# Substitutions in a nanobody against a plant autophagy-related protein

The starting design was a nanobody (VHH) modelled with its CDR3 loop lying along an exposed strand of an autophagy-related protein from flowering plants (Mesangiospermae). All structures and changes in binding described here were predicted by computation, and none was measured.

Target sequence: MAKSYFKQENDLEKRKAEAARIREKYTDRIPVIVEKAENSDIPSIDKKKYLVPADLTVGQFVYVIRKRIKLSPEKAIFIFVDNVLPPTGAIMSAIYEEKKDEDGFLYVSYSGENTFGW

Starting design: EVQLLESGGGEVQPGGSLRLSCAASGFLVSRNDMSWYRQAPGKQREWVSTINTSGKTSYAESVKGRFTISRDNAKNTLYLQMSSLRAEDTAVYYCAKLGSRPVGDYEELDLYWGQGTLVTVKP

Computed backbone of the complex, before any changes:
């Protein structure tokens, strides 16, 4: 299955401790890990860790990712949470509560293809 | 001080047009990603359109071909031209500035909102 570099480089207890510290210190933010989907030719992101305000939508977050990777406006980008494309109008905090990892982070993958995990 | 002041909302018949304005102060619209959002009664706030710092625009599928986002850098003002309006476009429309700053090895995102302007499309 798709493996997170963040999970590979940090054991579960370290990830849990970090997420807990972030949530305690930044109570109005959710911690999000953003990683490129495997085998996508889309540019790599230069910053993987985000503190996302509760009322940010998926569509807004997609724009943040586009900006960080400097994606040409004609190129498509898709984001995936738990291998599913969330609706662009969905609120990131609602997705966090439903789909956060056991470690307390929300994991988001991005791809140039809309068929993640196939 | 970051301030966003929306105007131009009102009542309109189906098929009609409105132009929304968002006067910005405390920052340059040309140097920031600017967006329009809307919230219909009883629904979640949804993204409508964005114009990024390079001037590239994008739209939610529900408004493509009917809405046009633009800006006037000299007036530091963001616009949303709405045409072919439908009942489902009834909502409070918000201008938004998305900011970010580094915090340790994280990027902290901030969202600044205007107070909104009501658009009602009457039957």
């Amino acid at each position: 299955m798709a493996k997170s570099y963040f999970k590979q480089e940090n054991d579960l207890e370290k990830r849990k401790a970090e997420a807990a510290r972030i949530r305690e210190k930044y109570t109005d933010r959710i911690p999000v890990i953003v990683e490129k989907a495997e085998n996508s030719d889309i540019p790599s992101i230069d910053k993987k860790k985000y503190l996302v305000p509760a009322d940010l939508t998926v569509g807004q977050f997609v724009y943040v990712i586009r900006k960080r990777i400097k994606l040409s406006p004609e190129k498509a980008i898709f984001i995936f949470v738990d291998n599913v494309l969330p609706p662009t109008g969905a609120i990131m905090s609602a997705i966090y509560e439903e789909k956060k990892d056991e470690d307390g982070f929300l994991y988001v993958s991005y791809s140039g293809e809309n068929t993640f995990g196939w | 001080e970051v301030q966003l002041l929306e105007s131009g909302g009102g009542e309109v018949q189906p098929g009609g047009s409105l132009r929304l304005s968002c006067a910005a102060s405390g920052f340059l619209v040309s140097r920031n990603d600017m967006s329009w959002y809307r919230q219909a009664p009883g629904k979640q706030r949804e993204w409508v359109s964005t114009i990024n710092t390079s001037g590239k625009t994008s739209y939610a599928e529900s408004v493509k071909g009917r809405f046009t986002i633009s800006r006037d850098n000299a007036k530091n003002t963001l616009y949303l031209q709405m045409s072919s309006l439908r009942a489902e476009d009834t909502a409070v429309y918000y201008c938004a500035k998305l900011g970010s700053r580094p915090v340790g090895d994280y990027e902290e995102l901030d969202l600044y909102w205007g107070q909104g302007t009501l658009v009602t499309v009457k039957p």

Residues are numbered sequentially along each chain, not by an antibody scheme. Binder Glu107 and Leu109 formed backbone hydrogen bonds with the target strand at Lys49 and Leu51. Binder Tyr106 lay between that strand and the helix carrying target Glu18 and Ile22, while CDR2 and the framework met a second helix at target Gln60 and Tyr63.

## Phenylalanine in place of Leu111

Leu111, in CDR3, rested against target Asp55, Leu56 and Gln60. Phenylalanine there was computed to be neutral, so the start remained the working design. The ring kept only the Leu56 contact, suggesting that extra bulk alone added little.

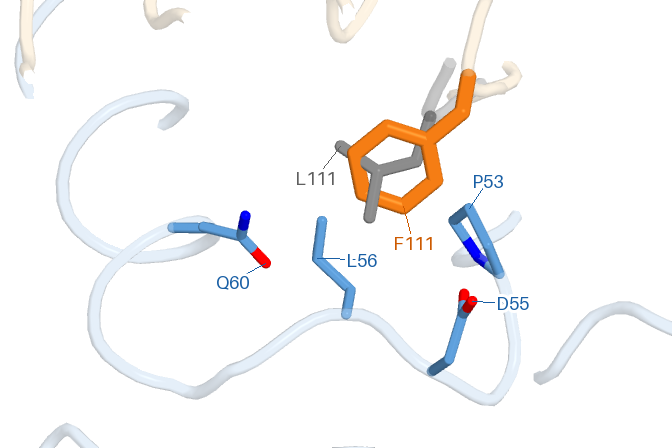
Phenylalanine (orange) in place of Leu111 (gray), with target Pro53, Asp55, Leu56 and Gln60 in blue. Dashes in these pictures mark polar contacts in a single prediction; a bond that most other predictions lack is treated as absent in the text.

## Tyrosine in place of Leu109

The Leu109 side chain sat among target Tyr50, Pro53, Phe61 and Val64. Tyrosine made no appreciable computed difference and was not kept. It preserved the backbone hydrogen bonds and touched Tyr50 and Val64, so the pocket seemed to tolerate a ring without rewarding it.

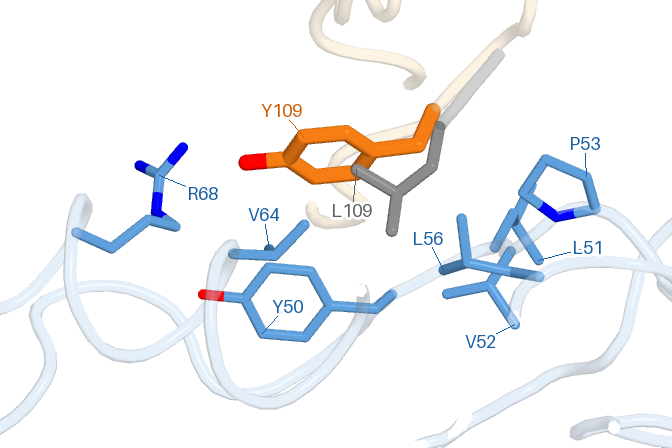
Tyrosine in place of Leu109, shown with target Tyr50, Leu51, Pro53 and Val64.

## Aspartate in place of Leu109

Besides filling that pocket, Leu109 bonded through its backbone to target Arg29 and Leu51. Aspartate was computed to be unfavorable, and leucine stayed. The nanobody adopted a different pose, in which Asp109 had no stable contact. Burying a short, charged side chain among nonpolar residues was probably too costly.

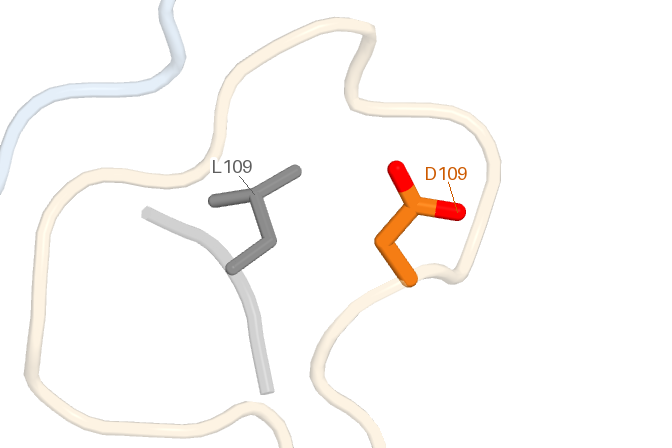
Aspartate in place of Leu109, with the earlier binder laid onto the new pose.

## Valine in place of Leu98, isoleucine in place of Leu111

In CDR3, Leu98 grazed target Leu56, Gln60 and Val64, while Leu111 met Asp55, Leu56 and Gln60. The pair was computed to be neutral and was set aside. Val98 lay against target Leu56 and Gln60, and Ile111 against Pro53, Asp55 and Leu56. These similar side chains apparently just redistributed the packing.

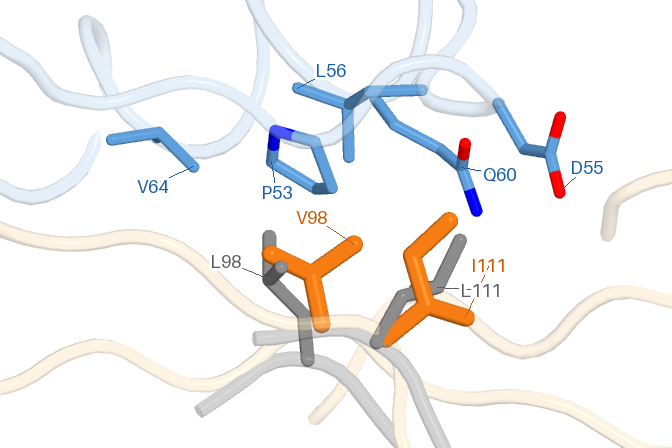
Valine in place of Leu98 and isoleucine in place of Leu111, near target Pro53, Asp55, Leu56 and Gln60.

## Isoleucine in place of Glu107, phenylalanine in place of Leu111

Glu107 formed salt bridges with target Lys47 and Arg68 and touched Tyr50; Leu111 still met target Asp55, Leu56 and Gln60. Together the substitutions were computed to be favorable, and both entered the working design.

Ile107 retained the backbone pairing and lay against target Lys47, Tyr50 and Arg68, while Phe111 covered Pro53, Asp55 and Leu56. Since Phe111 alone had been neutral, the gain likely came from position 107, alone or in combination. Lysine and arginine have long hydrocarbon stems, and the salt bridges may not have repaid the cost of drawing glutamate out of water.

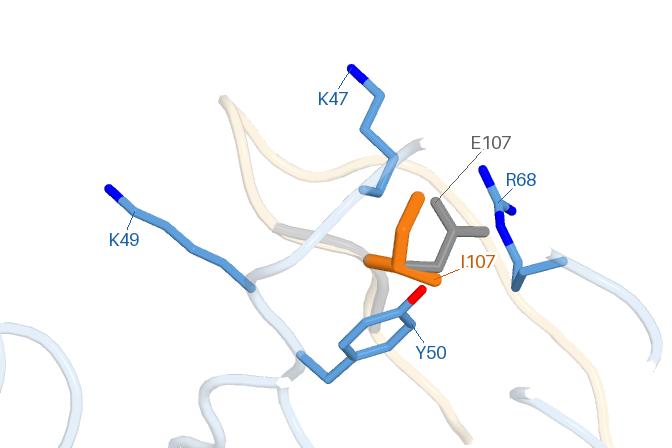
Isoleucine in place of Glu107, among target Lys47, Lys49, Tyr50 and Arg68.

## Phenylalanine in place of Asp110

Asp110, in CDR3, leaned on target Arg29 and formed a salt bridge with it. The design with phenylalanine was computed to be favorable and became the working design. The ring only brushed target Arg29 and Pro53, so the contacts did not explain the gain.

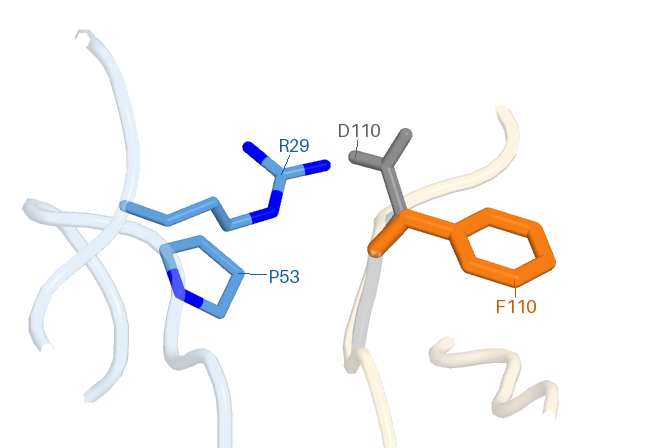
Phenylalanine in place of Asp110, beside target Arg29 and Pro53.

## Valine in place of Ser54

Ser54, in CDR2, had no persistent contact with the target. Computed binding was essentially unchanged with valine, and serine stayed. Valine found no partner either, as might be expected outside the interface.

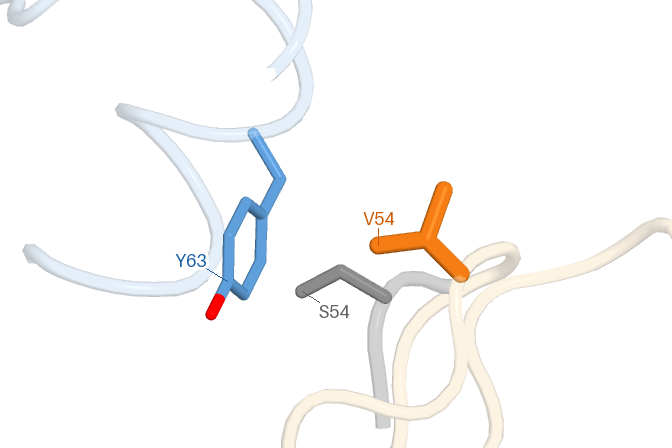
Valine in place of Ser54, shown with target Tyr63.

## Glutamate in place of Asp105, histidine in place of Tyr106

Binder Asp105 paired with target Lys49, close to the like charge of Glu18. Tyr106 hydrogen-bonded to that glutamate and nestled among target Ile22, Lys49, Tyr50, Leu51 and Phe105. This design was computed to be neutral and was not carried forward. Glu105 kept the salt bridge, while His106 lost the hydrogen bond but still touched Ile22, Lys49 and Leu51. A smaller ring may have sufficed, though the two effects could also have offset each other.

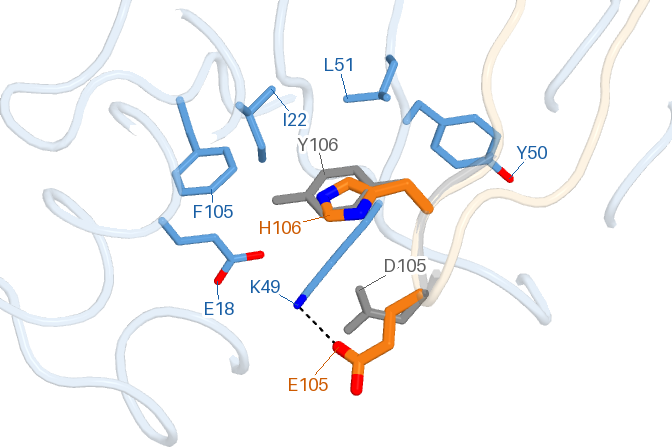
Glutamate in place of Asp105 and histidine in place of Tyr106, with target Glu18, Ile22, Lys49 and Leu51.

## Histidine in place of Thr50

In the working design, Thr50 of CDR2 hydrogen-bonded to target Gln60. Histidine was computed to be neither favorable nor unfavorable, so threonine remained. The ring rested on target Gln60 and Tyr63, perhaps an even trade of a hydrogen bond for packing.

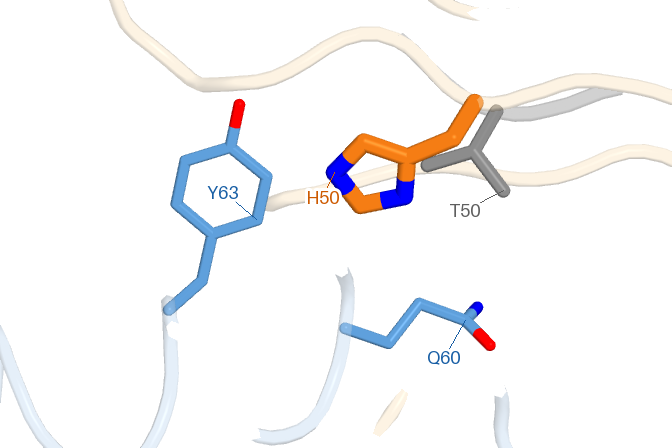
Histidine in place of Thr50, next to target Gln60 and Tyr63.

## Methionine in place of Ile107, leucine in place of Glu108

Ile107 touched target Lys47, Tyr50 and Arg68, while Glu108 lay on target Leu51 and formed a salt bridge with Arg29. The computed effect was neutral, and neither substitution was kept. Met107 lost the Arg68 contact; Leu108 gave up the salt bridge but reached target Tyr26. The added nonpolar contact may have balanced those losses.

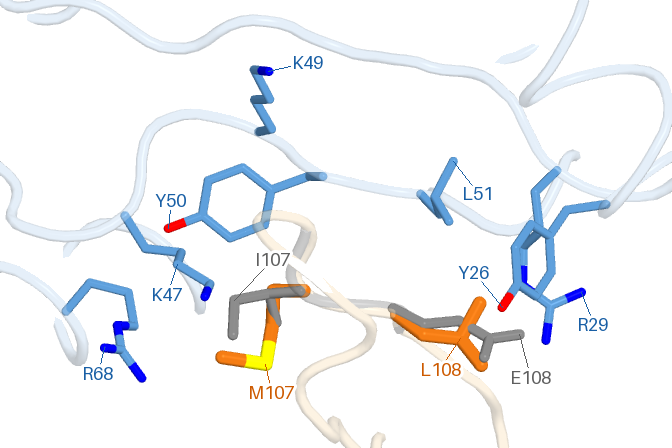
Methionine in place of Ile107 and leucine in place of Glu108, with target Tyr26, Arg29, Lys47, Tyr50 and Arg68.

## Asparagine in place of Leu98

Leu98 now sat against target Leu56. Asparagine was computed to be unfavorable and was dropped. It left Leu56 and only skimmed target Tyr63. Binder Ser35 and Tyr37 lost hydrogen bonds to target Gln60 and Asp55, respectively, although binder Asp33 gained polar contacts. Given the earlier tolerance of valine, this position probably needed a nonpolar side chain.

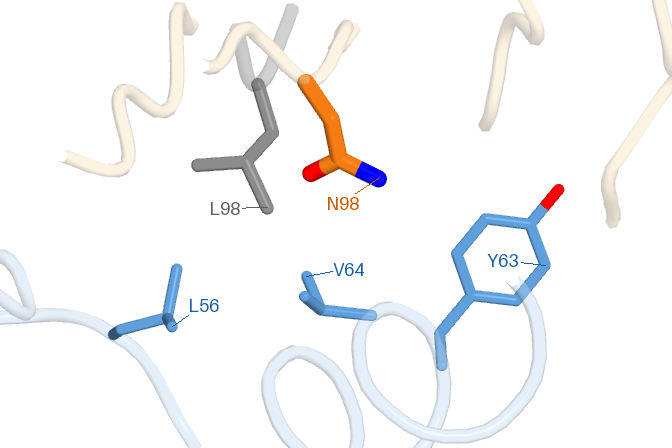
Asparagine in place of Leu98, near target Leu56, Tyr63 and Val64.

## Phenylalanine in place of Asp105

Asp105 still held its salt bridge to target Lys49, near Glu18. With phenylalanine, computed binding stayed level, and the working design stood. The ring made only glancing contact with Lys49. Losing the attraction may have been offset by relieving the repulsion from Glu18.

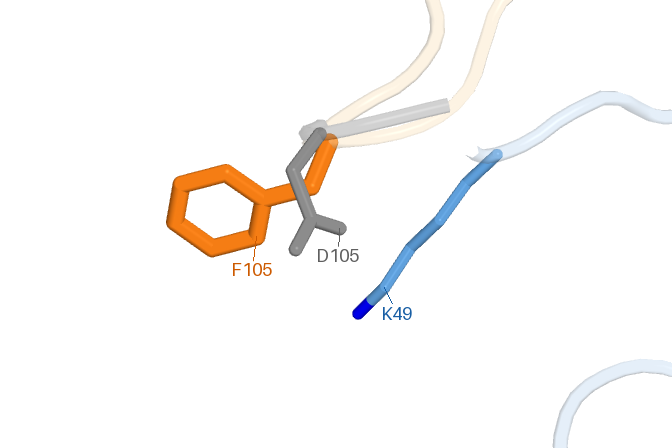
Phenylalanine in place of binder Asp105, beside target Lys49.

## Leucine in place of Asp33

Asp33, in CDR1, lay against target Tyr63. Leucine was computed to be favorable and joined the working design. It kept the Tyr63 contact and added one with target Gln60. A nonpolar side chain plausibly suited this partly aromatic helix face better than a carboxylate did.

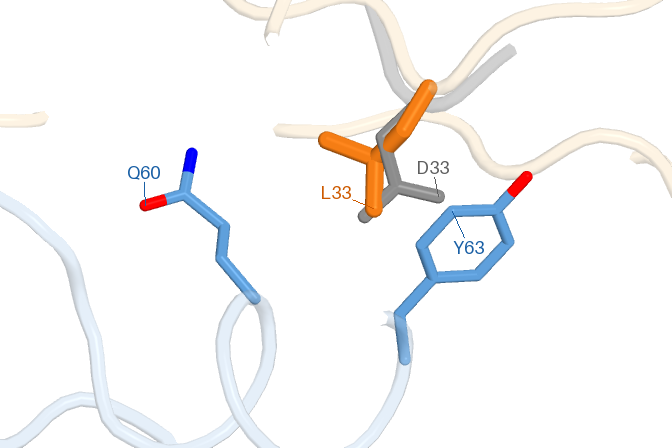
Leucine in place of Asp33, with target Gln60 and Tyr63.

## Alanine in place of Arg31, threonine in place of Ile107

Arg31, in CDR1, scarcely reached target Tyr63, whereas Ile107 contacted Lys47, Tyr50 and Arg68. The combination was computed to be neutral and was not adopted. Ala31 had no lasting contact, and Thr107 kept the backbone pairing and the Tyr50 contact, which may have been what mattered most there.

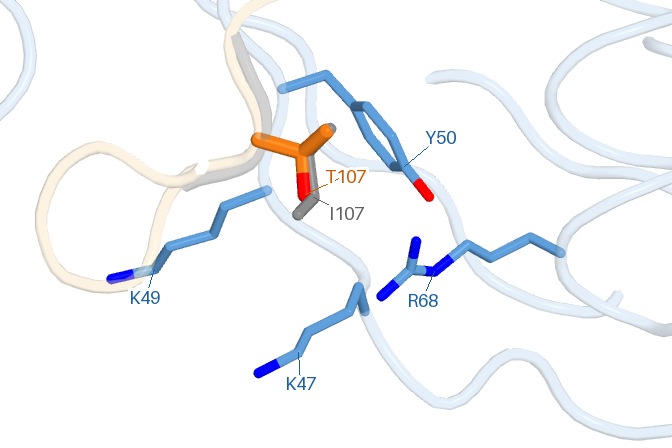
Threonine in place of Ile107, among target Lys47, Lys49, Tyr50 and Arg68.

## Glutamate in place of Asp105

The only partner of Asp105 at this stage was target Lys49. Lengthening it to glutamate was computed to be neutral, so aspartate stayed. The salt bridge persisted, but the charge sat near target Glu18, and the extra reach seemed to bring no advantage.

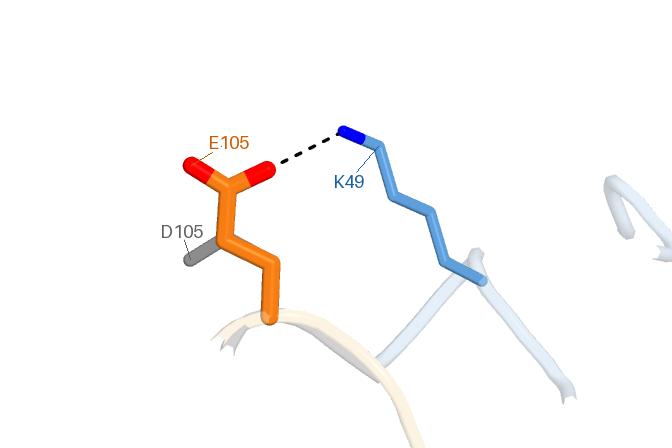
Glutamate in place of Asp105, beside target Lys49.

## Glutamine in place of Ile107

The Ile107 side chain still spanned target Lys47, Tyr50 and Arg68. Glutamine left computed binding about the same and was not kept. Like threonine, it retained only the backbone bonds and the Tyr50 contact. This suggested that the earlier gain owed more to removing glutamate's charge than to isoleucine's shape.

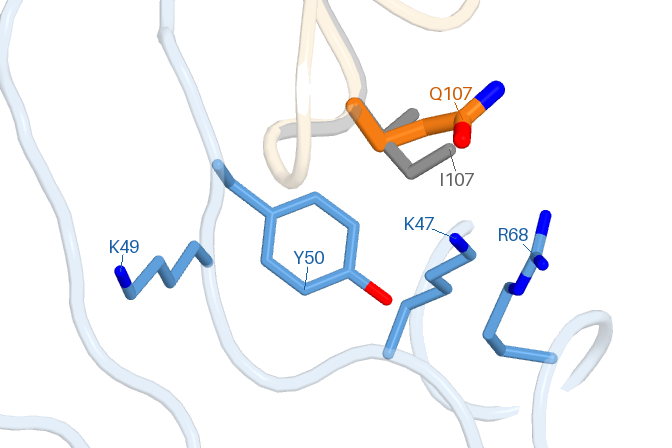
Glutamine in place of Ile107, with target Lys47, Lys49, Tyr50 and Arg68.

## Lysine in place of Arg31

Arg31 made only marginal contact with target Tyr63. Lysine was computed to be neutral, and arginine remained. Like alanine, it had no consistent partner, suggesting that this position contributed little.

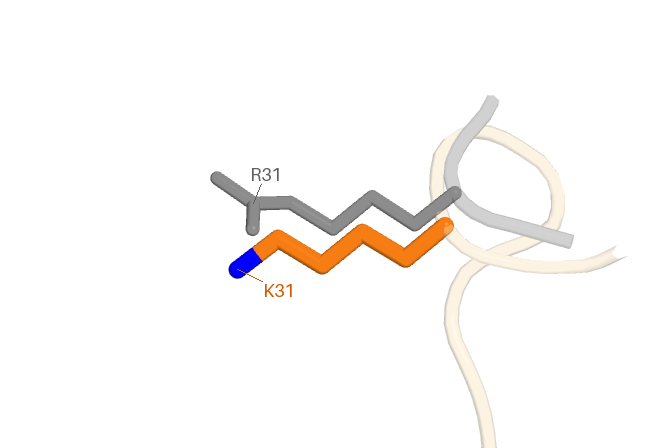
Lysine in place of Arg31, with no target residue near enough to be drawn.

## The final design

The best design had leucine in place of Asp33, isoleucine in place of Glu107, and phenylalanine in place of both Asp110 and Leu111. It was computed to be far more favorable than the start, and its interface was predicted with confidence.

Final sequence: EVQLLESGGGEVQPGGSLRLSCAASGFLVSRNLMSWYRQAPGKQREWVSTINTSGKTSYAESVKGRFTISRDNAKNTLYLQMSSLRAEDTAVYYCAKLGSRPVGDYIELFFYWGQGTLVTVKP

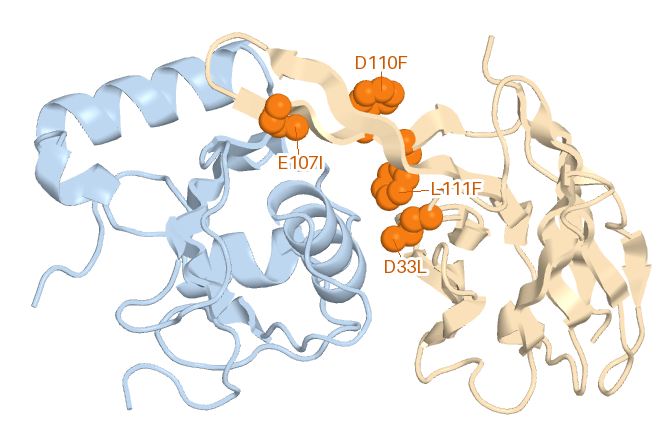
The whole final complex, with the target in pale blue, the binder in pale orange and the side chains that differ from the start as orange spheres.

## What the predictions favored

The predictions favored a CDR3 whose backbone at positions 107 and 109 paired with target Lys49 and Leu51, flanked by a ring at 106 near target Ile22 and a large, mostly nonpolar side chain at 109 near target Val64. Nonpolar residues at binder positions 98 and 111 covered target Leu56. Leucine at 33 suited the helix at target Gln60 and Tyr63, supported by hydrogen bonds from binder Ser35, Tyr37 and Thr50.

Several uncharged side chains served at binder position 107, and phenylalanine was preferred to aspartate at 110. Positions 31, 54 and 105 were indifferent to the substitutions tried.

The choices to avoid were aspartate at 109 and asparagine at 98, both of which set polar groups against nonpolar surface. Nor did the target's basic residues all call for acidic partners: every step computed to be favorable removed a carboxylate from the binder, even when salt bridges went with it.